# Side-chain swaps in a minibinder for L-rhamnose mutarotase

The target is L-rhamnose mutarotase from Microbacteriaceae.

Target sequence: MGTGGQRVCFQVRVRPELLDEYRRAHEAVWPAMLREIEASGRRNYTLFLAEDGLLIGYYEADSPEASARYLAESAVAAEWEAAMGRFFLSVDGRADQDAPHLNEVFNLADQLATSSPTTAEHSAHIVGISAT

Starting binder: SYAGLTPKEREEELADLYERLGFFEDYLGMLQAGLAELQEQLAAVPPGSPEAAELEERIARVQRYIAVIQKFIREVQAAIAEVKA

Folding the sequences together gives this model.
């Protein structure tokens, strides 16, 4: 697992009456847009859509700030976001720039990495081998 | 170039362009309605207040997005005209 990135989670609301159309729009995202996402440094970029229209986005990046700036300046991303904008509720602008972020409250790998190796060394003393 | 398209390829390209145009026009309408709402909110707060400054920044951002989408609409309309020629 990579240790050199930050985890990002964001949310937005998709209009409930357009959920099926939103899903269809993502069956074959424009190849140029896929390349721009990759070039922006986003790894494991995944969108999850709930039945009530809650959309959760997740990605990992070495610098989420630099990634967002790359996409803000990308003509391809601007066009894609303009095509997607009709699907969202209550958005002042672009979902990829203006969607609220969620705070991370737990990560397994981080907590495993902070475990002390010394603690593991202290736990396995077996005393008293039977004489004979 | 669109000049080498078969009749079926031309129909498929037009359908794609009209779908994009529809998506862009829907988004433009949403942005314009949002802009009008922000302008009403700005008129209801004291000039020069922190609230007014925040609303002015949001308005400027929406106006930039509107300009971008209007450019995309013109480009799609030009592409449609080219395919039909």
């Amino acid at each position: 697992m990579g240790t050199g990135g930050q985890r990002v989670c964001f949310q937005v609301r998709v209009r409930p009456e357009l959920l099926d159309e939103y899903r269809r729009a993502h069956e074959a995202v424009w190849p140029a847009m896929l390349r721009e996402i990759e070039a922006s440094g986003r790894r494991n970029y995944t969108l999850f859509l709930a039945e009530d229209g809650l959309l959760i986005g997740y990605y990992e990046a070495d610098s989420p700030e630099a990634s967002a700036r790359y996409l803000a300046e990308s003509a391809v991303a601007a066009e894609w976001e303009a095509a997607m904008g009709r699907f969202f509720l209550s958005v002042d602008g672009r979902a990829d720039q203006d969607a609220p972020h969620l705070n991370e409250v737990f990560n397994l790998a981080d907590q495993l990495a902070t475990s002390s190796p010394t603690t593991a060394e202290h736990s396995a003393h077996i005393v008293g081998i039977s004489a004979t | 170039s669109y000049a080498g398209l078969t009749p079926k390829e031309r129909e498929e390209e037009l359908a794609d362009l009209y779908e994009r145009l529809g998506f862009f026009e829907d988004y433009l309408g949403m942005l314009q309605a949002g802009l009008a709402e922000l302008q009403e909110q700005l008129a209801a707060v004291p000039p020069g207040s922190p609230e007014a400054a925040e609303l002015e920044e949001r308005i400027a951002r929406v106006q930039r997005y509107i300009a971008v989408i209007q450019k995309f609409i013109r480009e799609v309309q030009a592409a449609i005209a080219e395919v039909k020629a």

Every structure and outcome here is a computed prediction, with nothing measured at the bench.

1. Y27Q/F72Q, built from the starting design, is predicted to be the weaker binder. In the parent, Y27 lies against target A82 and G85 and hydrogen-bonds to the G93 backbone, while binder F72 covers target A78, E79 and A82. With glutamines there is no reliable docking, perhaps because amides cover this alanine-rich surface poorly, though neither swap can be singled out.

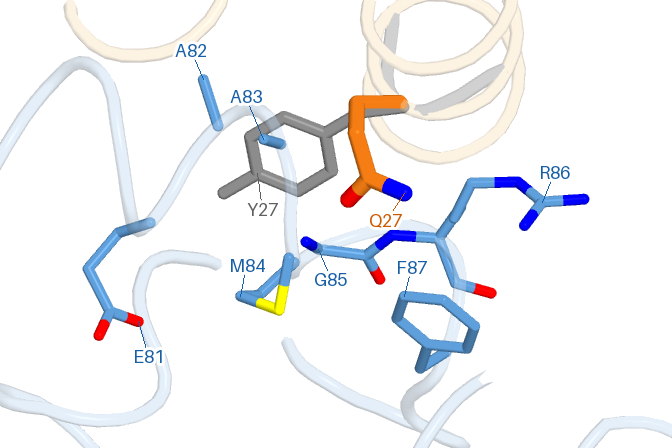
Y27Q laid onto the parent's pose near target A82 and G85, with the old side chain gray, the new one orange and target residues blue. Here and below, any dashes link polar atoms that lie close in one sampled model; the discussion ignores those that don't recur across predictions.

2. F72W seems to hurt predicted binding. The phenyl ring fits over target A78, E79 and A82, but with tryptophan the binder cannot be placed with confidence. The indole may be too large for that spot.

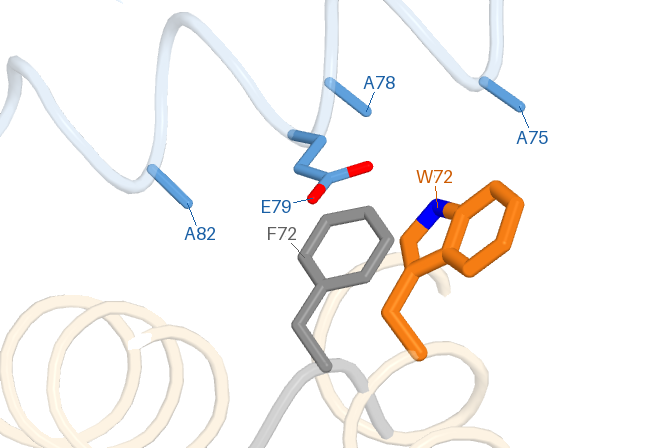
F72W beside target A75, A78, E79 and A82.

3. G34R comes out ahead of the parent in predicted affinity. Glycine on helix 1 makes no lasting contact, whereas arginine reaches D92 in a target loop, lying against it and forming a salt bridge. That charge pairing probably explains the gain, and binder Y27 and Y65 also settle against target G93 and D98, respectively. This design becomes the parent.

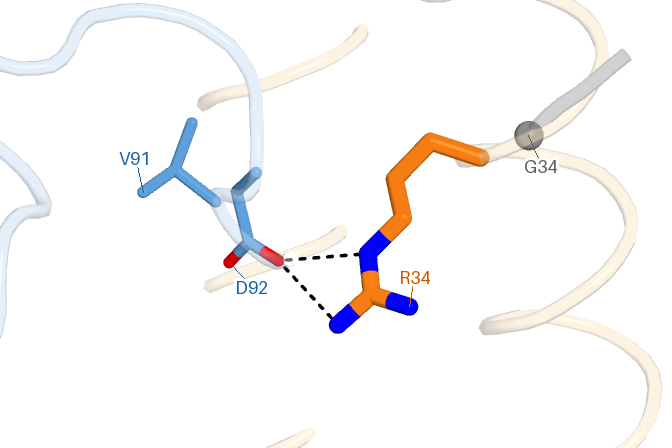
G34R beside target V91 and D92.

4. D26E/Y65E is modelled as a weaker binder than its parent. Binder E26 keeps the salt bridge to target R86 and adds one to R15. On helix 2, E65 still meets target G93 and R94 but loses tyrosine's packing and hydrogen bond with D98. Putting a carboxylate near that aspartate is the likelier cost.

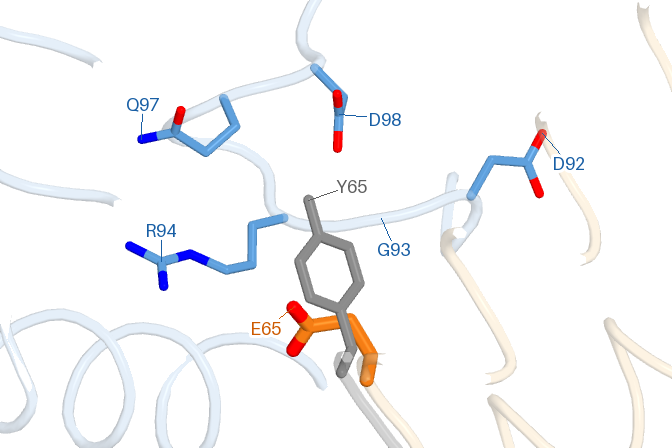
Y65E beside target G93, R94 and D98.

5. L38V/Y65Q appears to weaken binding in the prediction. Binder L38 only grazes target D92, and valine falls short of it. Q65, like E65, keeps target G93 and R94 but lets go of D98. Glutamine is neutral, so the missing tyrosine contacts may matter more than charge repulsion.

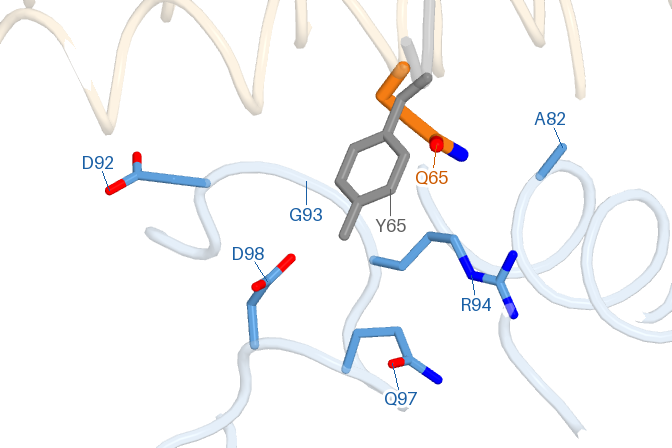
Y65Q beside target G93, R94 and D98.

6. E75M comes out about even with the parent in computed affinity. Neither glutamate nor methionine at this helix 2 position holds a contact with the target, and the swap is not kept.

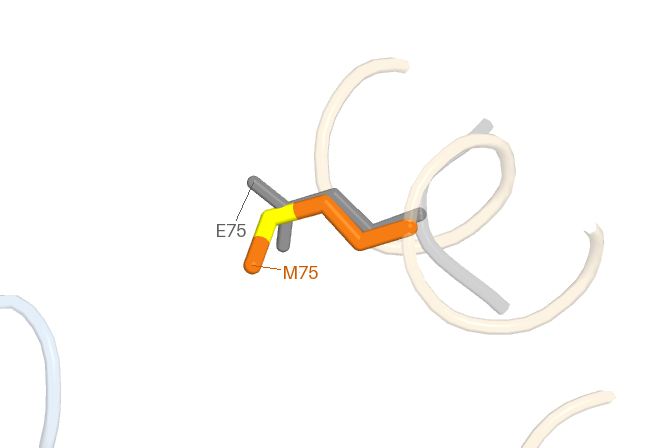
E75M, with no target residue near enough to draw.

7. I69F/F72V is predicted to bind far more weakly than the parent. Binder I69 just brushes target A82, beside the patch that binder F72 covers. Moving the ring one turn back along helix 2 leaves no convincing pose, possibly by crowding one site while uncovering the other.

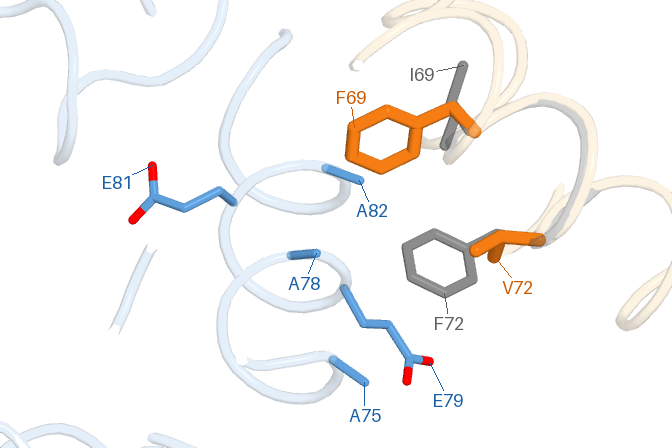
I69F/F72V laid onto the parent's pose near target A78, E79 and A82.

8. F23T/Y65R looks harmful to modelled binding. Binder F23 rests on target R86, whereas T23 meets target A83, and binder D26 and M30 lose R86 as well. R65 hydrogen-bonds to the target D92 backbone and pairs with D98, but binder R61 loses its own bridge to D98. The new charge pair may therefore just replace an old one.

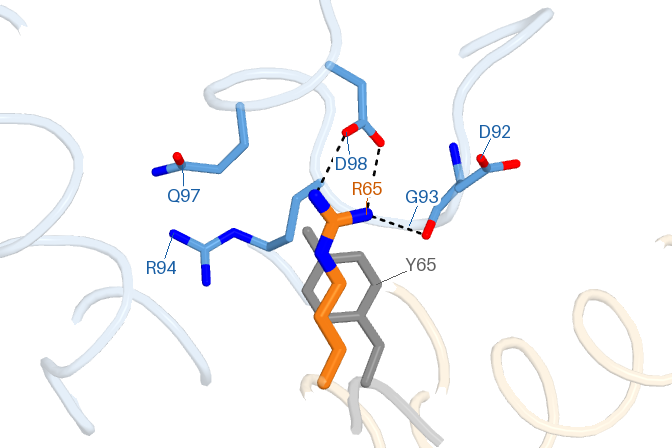
Y65R beside target D92, R94 and D98.

9. V68Y falls behind the parent in predicted affinity. Valine on helix 2 skims target A78, and tyrosine only skims target A72 instead, while binder D26 loses its salt bridge to target R86. The extra bulk seems to buy no real packing.

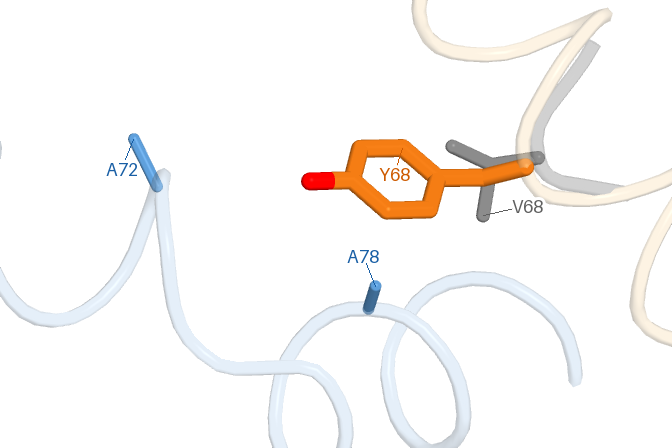
V68Y beside target A72 and A78.

10. F72V, made alone on the parent, is expected to be the weaker binder. Valine keeps target E79 but no longer covers A78 and A82. Across on helix 1, F23, D26 and M30 all lose target R86, suggesting that removing the ring changes how the whole binder sits.

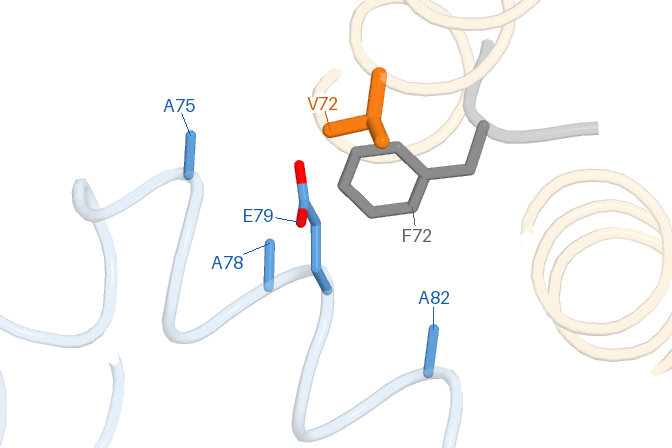
F72V beside target A78, E79 and A82.

11. R20N/R61M seems to damage predicted binding severely. In the parent, R20 pairs with target E79, and binder R61 with target D92 and D98. Neutral side chains cannot make those salt bridges, and no dependable pose remains. At least one of these arginines probably anchors the binder.

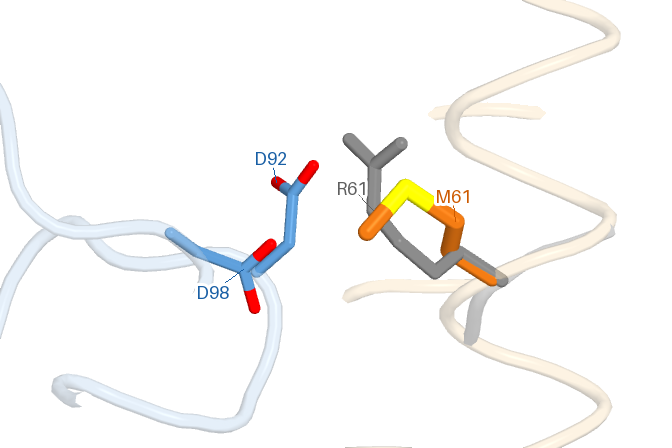
R61M laid onto the parent's pose near target D92 and D98.

12. E57R is roughly level with the parent in modelled affinity. Neither side chain at this helix 2 position engages the target, and binder R34 loses its packing against target D92 at no evident cost. Added positive charge apparently needs a partner within reach. The parent stays.

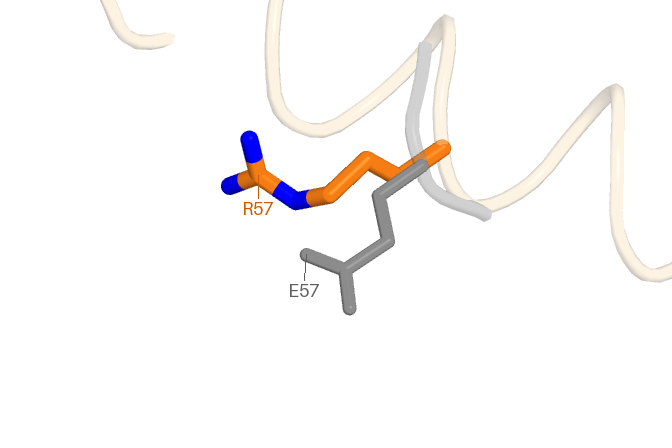
E57R, with no target residue near enough to draw.

13. F23K/F72H is computed to be much the weaker binder. The parent's F23 leans on target R86, and its F72 on target A78, E79 and A82; the variant has no trustworthy placement. Lysine may repel R86, and histidine may be too polar for the alanines, but the effects cannot be separated.

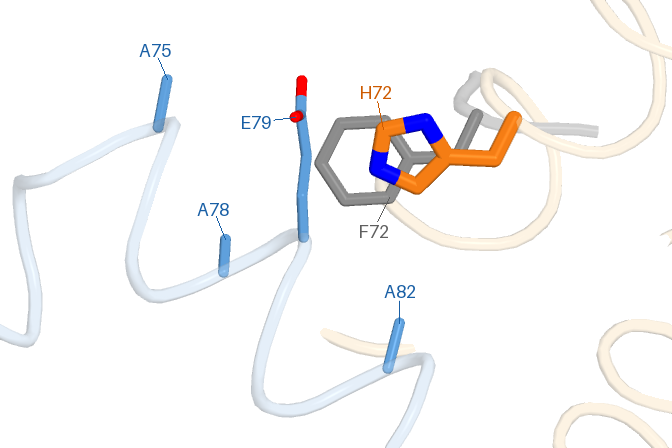
F72H beside target A78, E79 and A82.

14. F24L/F72V seems to help predicted binding. Binder F24 covers target E79, A82 and A83, whereas L24 only brushes E79 and A82, and binder V72 moves over to target A75. Binder L31, Y65 and I69 gain target G93, Q97 and A78, respectively, while F23, D26 and M30 on helix 1 release target R86. F72V alone is unfavorable, so F24L makes the difference in this pairing, though its effect alone is unknown. Trimming both rings may let the two helices reseat together. This design becomes the parent.

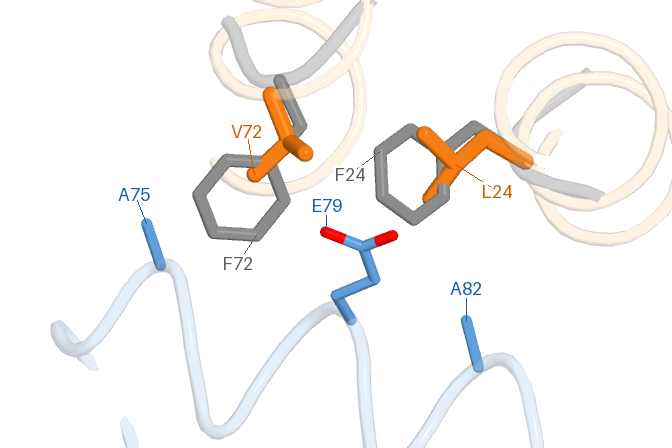
F24L/F72V near target A75, E79 and A82, with the old binder laid onto the new pose.

15. E75M comes out ahead of this parent in computed affinity. The binder's glutamate now grazes target A75, and methionine packs against it, a nonpolar chain meeting a methyl group. The same swap is neutral in design 6, so the reseating has probably brought a partner within range. E75M is carried forward.

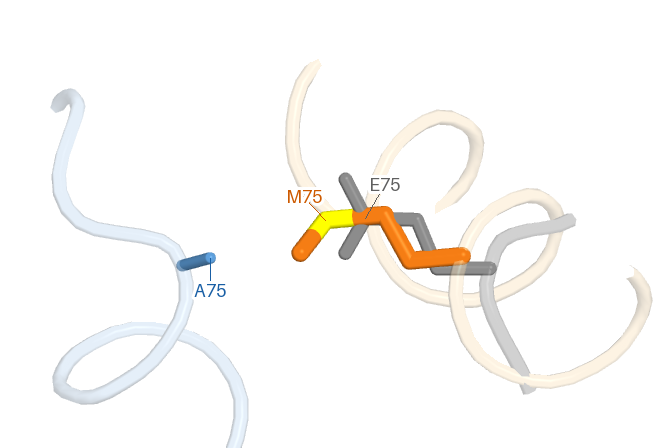
E75M beside target A75.

16. Y65R, built on the updated parent, is predicted to bind more weakly. Tyrosine lies across target G93, R94, Q97 and D98, hydrogen-bonding to D98. Arginine turns to target E81 and the A72 backbone, and brings its charge close to target R94. Binder Y27 and L31 also lose their hold on target G93. Repulsion and a looser grip on the loop plausibly outweigh the new salt bridge to E81.

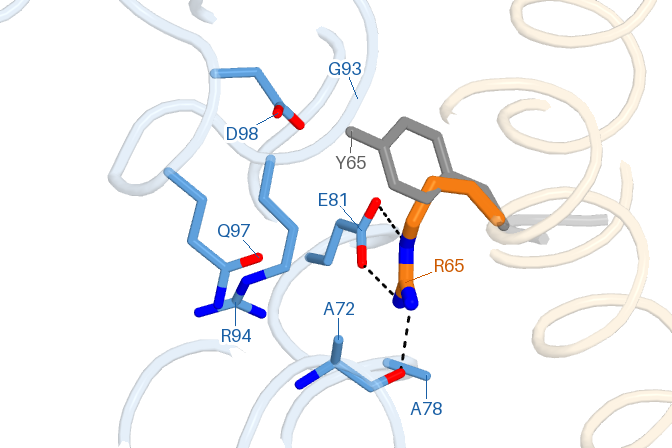
Y65R beside target A72, E81, R94 and D98.

17. E19A/V68Y appears to hurt modelled binding badly. Binder E19 has no stable target partner, while binder V68 sits at the fringe of target A72, E73, S74 and A78. The variant cannot be docked reliably. Crowding by tyrosine would fit design 9, though E19A may contribute.

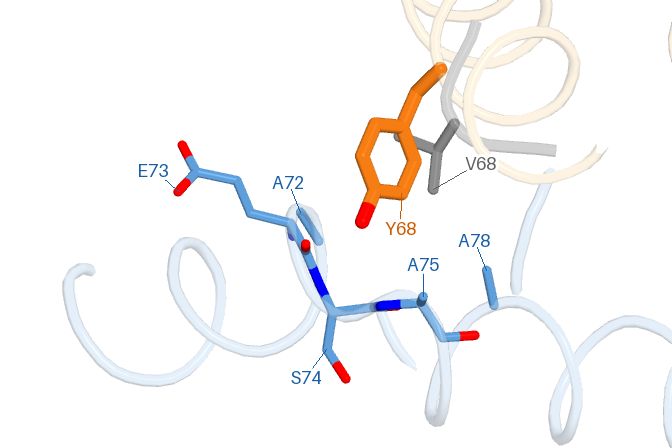
V68Y beside target A72, E73, S74 and A78.

18. A53Q comes out about even in predicted affinity. Neither alanine nor glutamine makes a lasting target contact from this part of helix 2, and the parent is retained.

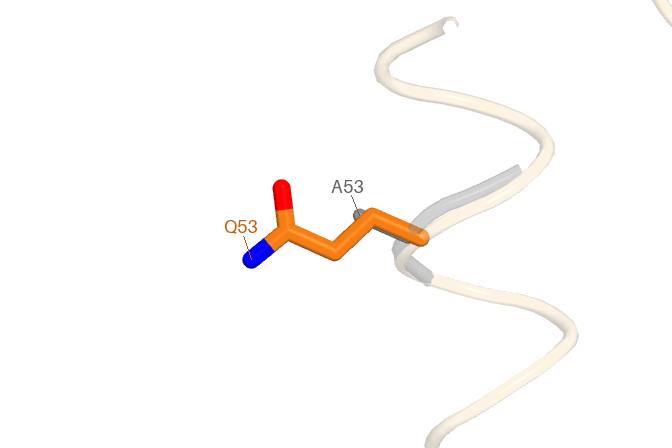
A53Q, with no target residue near enough to draw.

The best design is number 15, carrying F24L/G34R/F72V/E75M. It has a confidently modelled interface and is predicted to bind far better than the start.

Final binder: SYAGLTPKEREEELADLYERLGFLEDYLGMLQARLAELQEQLAAVPPGSPEAAELEERIARVQRYIAVIQKVIRMVQAAIAEVKA

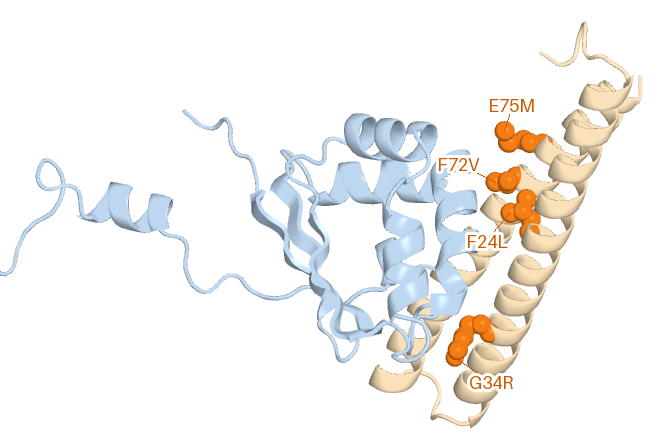
The final complex, with the target pale blue, the binder pale orange and side chains that differ from the start as orange spheres.

The predictions favor arginines facing the target's acids: binder R20 at target E79, binder R34 and R58 at target D92, and binder R61 at target D98. They also favor keeping the binder's interface tyrosines, Y27 hydrogen-bonded to the target G93 backbone and Y65 lying across target G93, R94, Q97 and D98. Binder L31 and V62 add nonpolar packing on the same loop.

Along the target's alanine-rich helix, from A75 to A83, the preference is for closely fitted nonpolar side chains: binder F23, L24, I69, V72 and M75. Their sizes appear coupled, since V72 is favored only alongside L24. On the binder, the predictions argue against replacing Y65, putting tryptophan at 72 or tyrosine at 68, and neutralizing R20 and R61 together. Polar residues at 72 also look unfavorable, though they appear only in paired swaps.